Scientist: A tyrosine stands out at this site, on a helical stretch beside several leucines. The target is the Treble clef zinc finger domain-containing protein from Streptococcus.

Its sequence is: MFSVRVNSTYTAWWKCPVCTGEYQQVIKEKFYRENSCPYCRNQKVLKGFNDLATTQQSLMNEWDYLNNLLIASPTEITELSNMSVWWICQENPEHRYKIQVKERMAYRKRNKKVCSICKGLRRKLD

The starting minibinder, 80 residues long, is: QHHIFGNAEYIIKNFSLEEKREWLREMSMKYADLLDKDLNLKLKKIFEALENGDLKEFEKALADFAKAIKKAKEEAAKNQ

Backbone model:
Amino acid sequence: MFSVRVNSTYTAWWKCPVCTGEYQQVIKEKFYRENSCPYCRNQKVLKGFNDLATTQQSLMNEWDYLNNLLIASPTEITELSNMSVWWICQENPEHRYKIQVKERMAYRKRNKKVCSICKGLRRKLD
Amino acid sequence: QHHIFGNAEYIIKNFSLEEKREWLREMSMKYADLLDKDLNLKLKKIFEALENGDLKEFEKALADFAKAIKKAKEEAAKNQ
């Protein structure tokens, strides 16, 4: 417990007991919500905890490392990212497709066919 | 200490993360015509080693990539 009052508008540093990440939050708001860690809620990236490369290790085999090097790092985004990135089709390795990270997650959750080229839907390279 | 891709220790110790990523892009572009699922996995390992700053991991990943390139070239030569 800090020495300041619980309704304080001061910003303090907190340490999450789950991920051990450190973050700033207004003291008043900390008491309104039991789980306010921005990393556990995927509002900020904590490398090694909630980054895509950590949470979806097996999916990184499908990450197109060559074409994504100047677009995004899988260690700097979460599963909720709306960034469009390149993926390598596992059925036809000649196929590359570009979709948002969060869309790739939705296909993964539903176990649905994702490669737009395999589905005959792709008309553009972007 | 040296390999076909340059001085691994110098890269690990002296390159910024941005420089490591650009180096990896330029190096891998030389083999883009051979890139398949296996070579992408080898690139993944190089990327991870550069992110970790781990020289031993980086040297192993580069050796594995070189071996995979050699194997890919041998496969292309057999398919006539």

How do they meet?

Colleague: Every structure and binding outcome here is a computational prediction, with no assay behind it. That tyrosine is target Y65, and the binder's third helix lies against it. The binder's second helix covers target L66, L69 and L70, while charged binder residues reach a polar target loop holding S73, T75 and E76.

Scientist: With the start as the running best, what does K44F do in the first round?

Colleague: It is predicted to bind far worse. Binder K44, in the third helix, rests against target M60 and Y65, but with phenylalanine there is no reliable model of the complex. A rigid ring may fit poorly where a flexible chain lies.

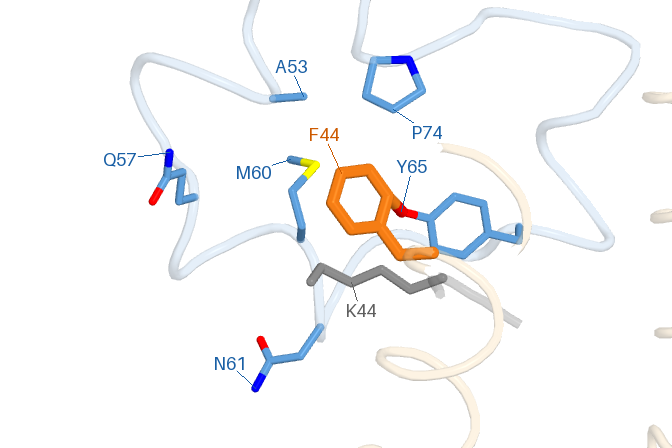
K44F is shown with the old side chain gray, the new one orange and target residues, including M60 and Y65, blue. In every panel, a dashed line is a polar contact in that particular model; a bond that most other predictions lack is treated as absent in the text.

Scientist: What about R25W+L43F?

Colleague: Predicted affinity decreases sharply. Binder R25, in the second helix, lies across target L69 and L70, while binder L43, in the third, only grazes target Y65. The variant's placement is uncertain. Either ring could crowd the interface, and their effects can't be separated.

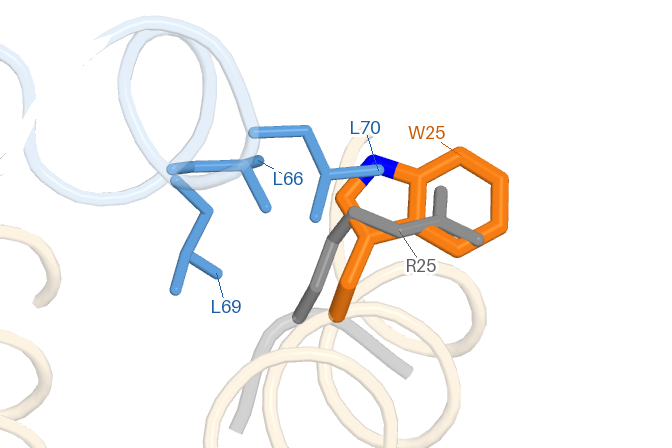
R25W is shown with target L66, L69 and L70.

Scientist: And L24V?

Colleague: It is predicted to destabilize the complex greatly. Binder L24 meets target L69 from the second helix, and the valine variant has no dependable pose. Valine is also hydrophobic, but its shorter reach and lower helix preference may count against it.

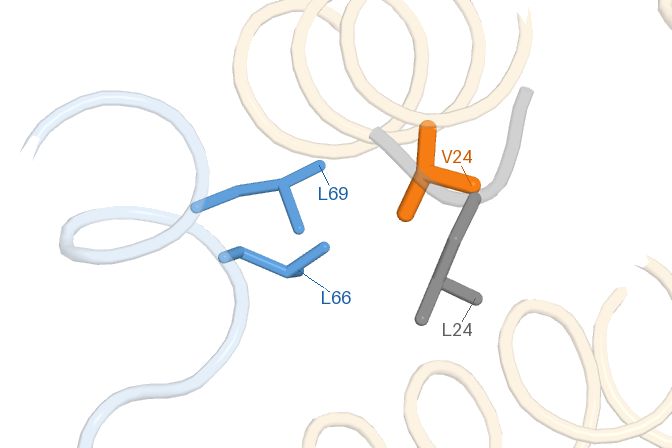
L24V appears beside target L66 and L69.

Scientist: How does L24Y+F47I fare?

Colleague: The pair is predicted to bind worse. Both original residues touch target L69, and binder F47, in the third helix, also covers target Y65 and P74. Adding a polar ring and removing a nonpolar one may disturb this cluster, though the variant's pose is too uncertain to tell.

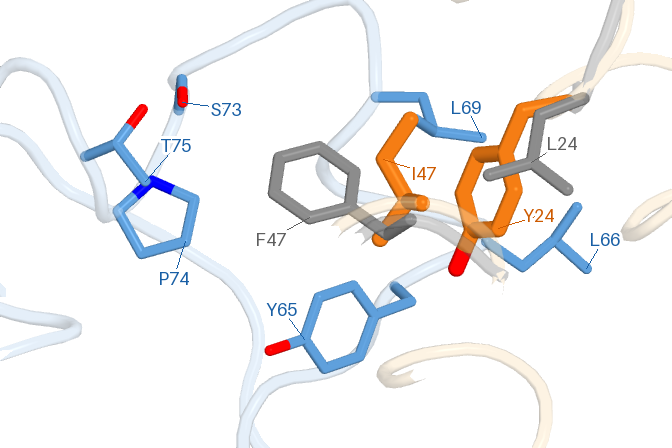
L24Y+F47I is overlaid on the earlier pose, near target Y65, L69 and P74.

Scientist: What happens with F47W?

Colleague: Predicted affinity decreases. Tryptophan merely brushes target Y65 and S73, giving up phenylalanine's packing, so the larger ring seems a poorer fit. Binder K37 and E51 gain hydrogen bonds to target Q90 and S73 respectively, while binder R21 loses its bond to that serine.

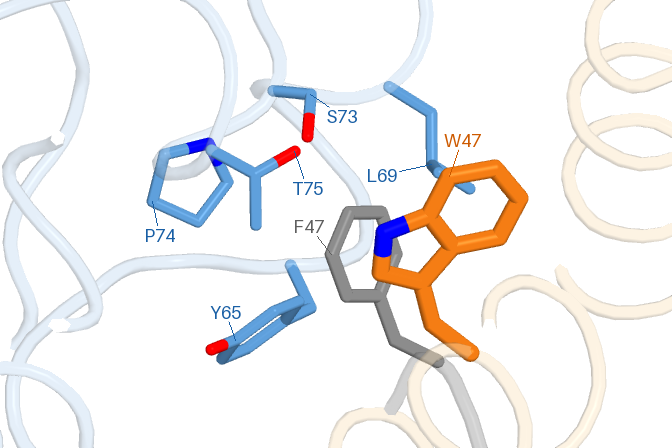
F47W is drawn with target Y65, L69, S73 and P74.

Scientist: And L41H?

Colleague: It is predicted to be harmless, with binding about the same, so the start remains the running best. Binder L41, in the third helix, leans on target N61, which histidine hardly reaches. This position appears to tolerate a more polar side chain.

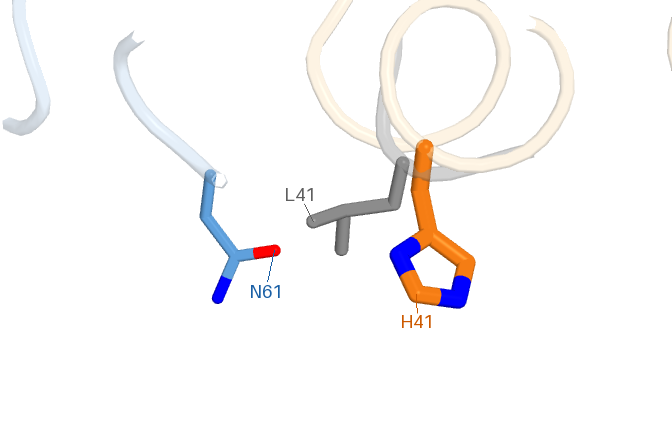
L41H is shown beside target N61.

Scientist: What does M29L+E51W do?

Colleague: It is predicted to be very harmful. Binder M29, in the second helix, contacts target L66. Binder E51, in the third, forms a salt bridge with target K47 and a hydrogen bond with target T75. Leucine adds branching and tryptophan replaces charge with bulk, but no trustworthy pose emerges and neither edit can be singled out.

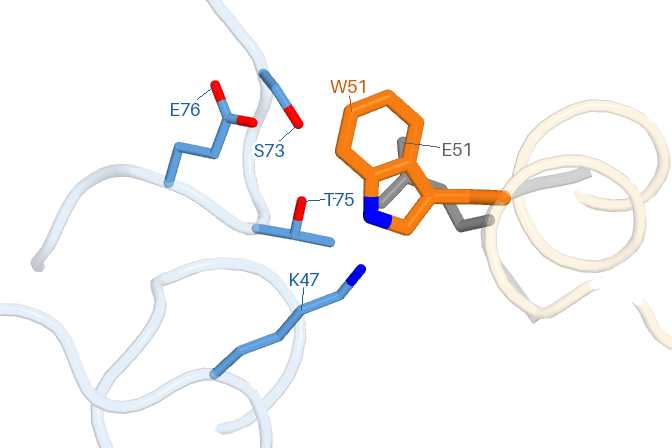
E51W is overlaid on the earlier pose, near target K47, S73, T75 and E76.

Scientist: How about R21F?

Colleague: That variant is predicted to bind much worse. From the second helix, binder R21 hydrogen-bonds to target S73 and forms a salt bridge with target E76. Phenylalanine can do neither, a plausible cause, though its own contacts are unresolved.

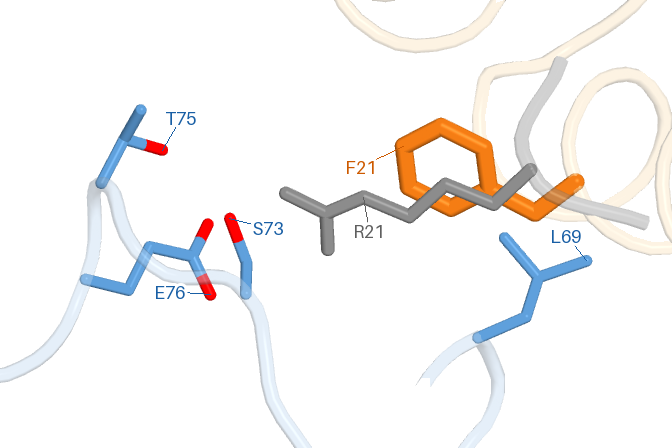
R21F appears with target L69, S73 and E76.

Scientist: And E51H?

Colleague: Predicted affinity decreases steeply, and the binder has no clear placement. Histidine lacks the carboxylate that binder E51 offers target K47 and T75, which suggests this polar edge prefers glutamate's charge or shape.

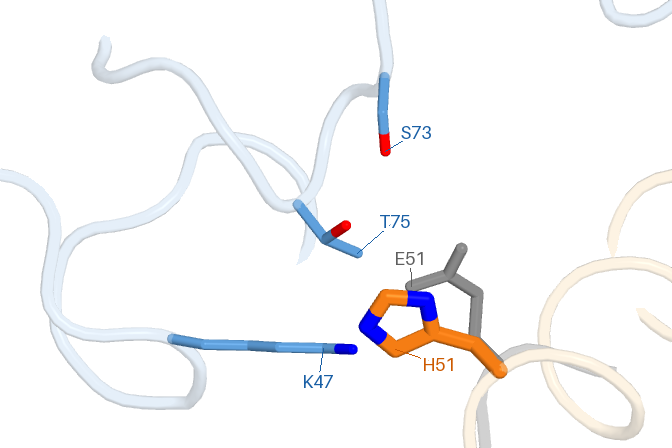
E51H is laid onto the earlier pose beside target K47, S73 and T75.

Scientist: What about E51K?

Colleague: It is predicted to destabilize the complex severely, again leaving the pose uncertain. Lysine would put a positive charge near target K47, and its side chain cannot accept a hydrogen bond from target T75.

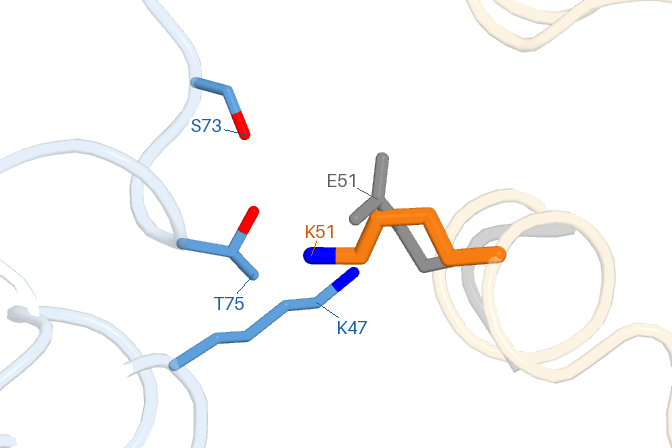
E51K is overlaid on the earlier pose with target K47, S73 and T75.

Scientist: What does the round with L41M show?

Colleague: It is predicted to bind better and becomes the running best, so M41 carries forward. Methionine rests on target N61 as leucine does, and its unbranched chain may settle more easily. Elsewhere, binder R21 loses its hydrogen bond to target S73, and binder E51 comes near the like-charged target E76. Those changes don't explain the gain.

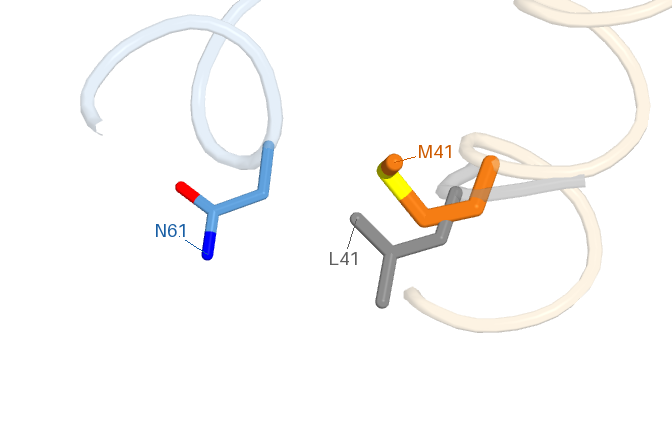
L41M is drawn next to target N61.

Scientist: On that background, what does R21Y+R25D do?

Colleague: Predicted affinity decreases greatly, with no reliable pose. Tyrosine cannot keep binder R21's salt bridge to target E76, and aspartate lacks the long chain that binder R25 lays over target L69 and L70. Either loss could matter.

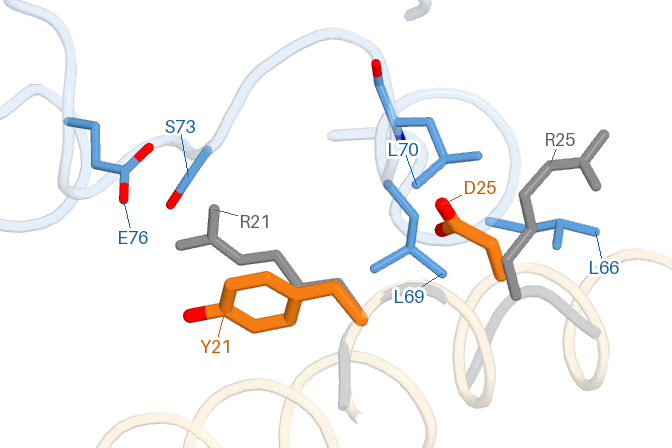
R21Y+R25D is overlaid on the earlier pose, near target L69, L70 and E76.

Scientist: And K44L?

Colleague: It is predicted to be very harmful. In the running best, binder K44 lies along target Y65, whereas leucine's placement is unclear. Since phenylalanine also fares badly, hydrophobicity alone seems insufficient here. Lysine's reach, flexibility or charge may be needed.

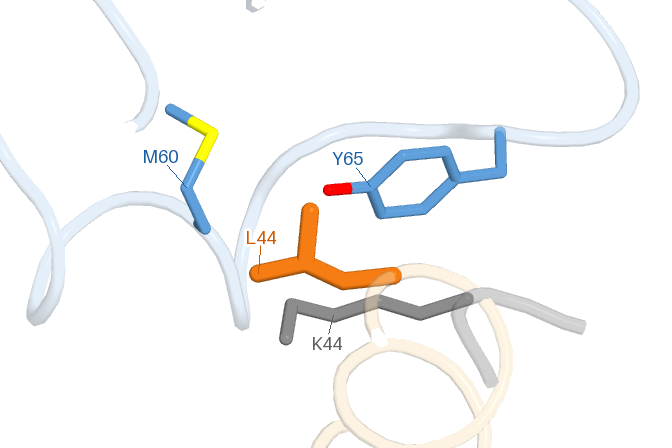
K44L is shown with target M60 and Y65.

Scientist: How does R21H+N40Y turn out?

Colleague: The pair is predicted to bind far worse, and its contacts can't be assigned. Binder N40, in the third helix, hydrogen-bonds to the backbone of target W63 and Y65 and touches target I88. Tyrosine may be too large for that close approach. Histidine is also an unlikely substitute for binder R21 opposite target E76, so the cause is ambiguous.

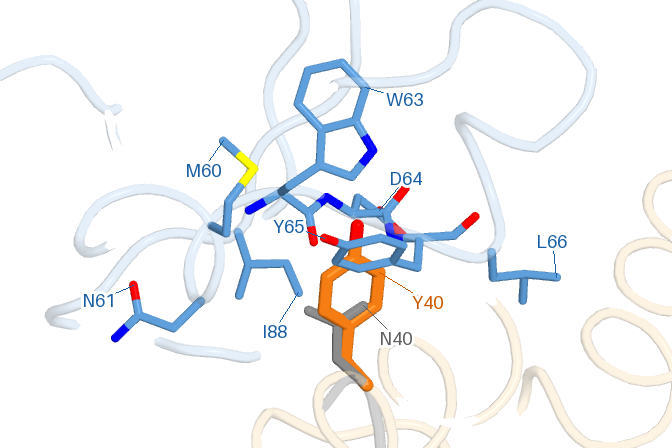
N40Y is laid onto the earlier pose among target W63, Y65 and I88.

Scientist: What about F47I alone?

Colleague: It is predicted to destabilize the complex strongly. Binder F47 now spans target Y65, L69, S73 and P74, while the isoleucine variant has no convincing pose. Taken with the tryptophan result, this suggests a preference for a flat ring of phenylalanine's size.

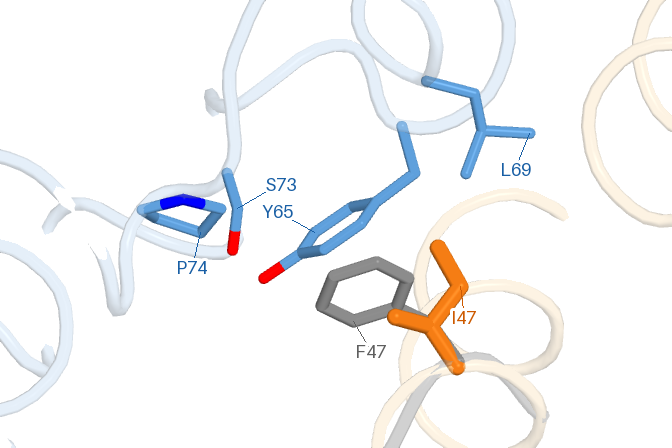
F47I is overlaid on the earlier pose with target Y65, L69, S73 and P74.

Scientist: And E22D?

Colleague: Predicted affinity decreases. Either acid at this second-helix position only skims target L70. Binder R21 regains its hydrogen bond to target S73, and binder E51 is no longer close to target E76. Both changes look favorable, so the contacts leave the result unexplained.

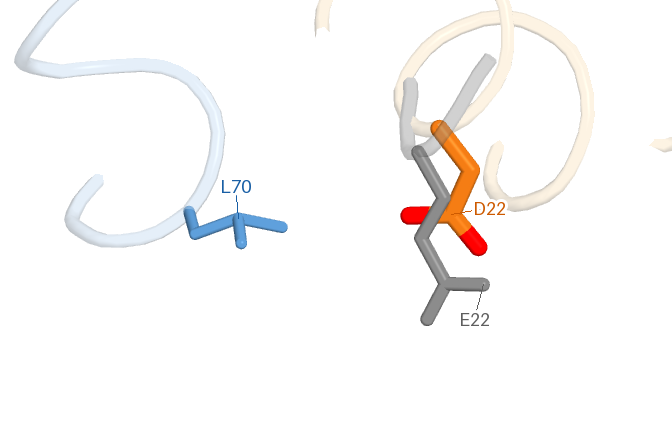
E22D appears beside target L70.

Scientist: What does S28A+G53D do?

Colleague: It is predicted to bind far better and becomes the running best. In the second helix, binder S28 lightly touches target L66 and L69, and alanine grazes only L66. Binder position 53, in a loop, has no lasting target contact before or after. Binder R21 gains a hydrogen bond to the backbone of target L69, binder N40 gains packing against target Y65, and binder F47 loses its packing against target P74.

Alanine favors helices and suits nonpolar neighbors, while aspartate could restrict a flexible loop. Both explanations are inferences, and neither edit can take the credit alone.

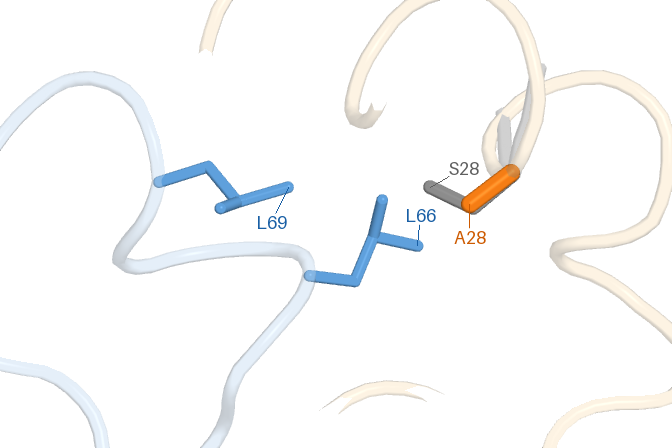
S28A is shown with target L66 and L69.

Scientist: Which design is best overall?

Colleague: The one carrying S28A+L41M+G53D, which is predicted to bind far better than the start.

Its sequence is: QHHIFGNAEYIIKNFSLEEKREWLREMAMKYADLLDKDLNMKLKKIFEALENDDLKEFEKALADFAKAIKKAKEEAAKNQ

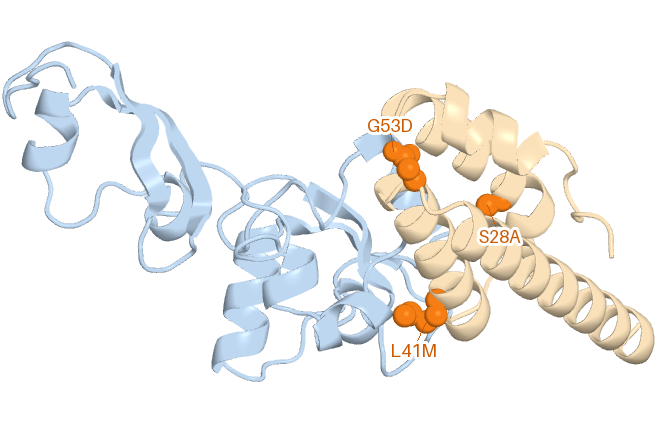
The whole final complex is shown with the target pale blue, the binder pale orange and the side chains of S28A+L41M+G53D as orange spheres.

Scientist: So what does this target want from a binder?

Colleague: The predictions favor closely fitted packing around the target's tyrosine and leucines. That means leucine at binder position 24 against target L69, phenylalanine at 47 over target Y65 and L69, and lysine at 44 along target M60 and Y65. Binder R25 covers target L69 and L70, and binder M29, L35 and L43 surround target L66, though no single edit tests those positions.

Around that patch, they favor polar partners. Binder R21 pairs with target E76 and bonds to the backbone of target L69. Binder E51 ends up hydrogen-bonded to target S73 and T75, without its initial salt bridge and despite nearby target E76. Binder N40 bonds to the backbone of target W63 and Y65, and binder K37 reaches target Q90 and P93, though neither is tested alone.

The predictions also favor methionine at binder position 41, and alanine at 28 together with aspartate at 53. They disfavor shortening binder L24 or E22, resizing F47, making R21 or K44 hydrophobic, and replacing E51 with histidine or lysine. No variant that introduces a large aromatic side chain improves predicted binding. The predicted gains come from modest edits that leave the main contacting side chains in place.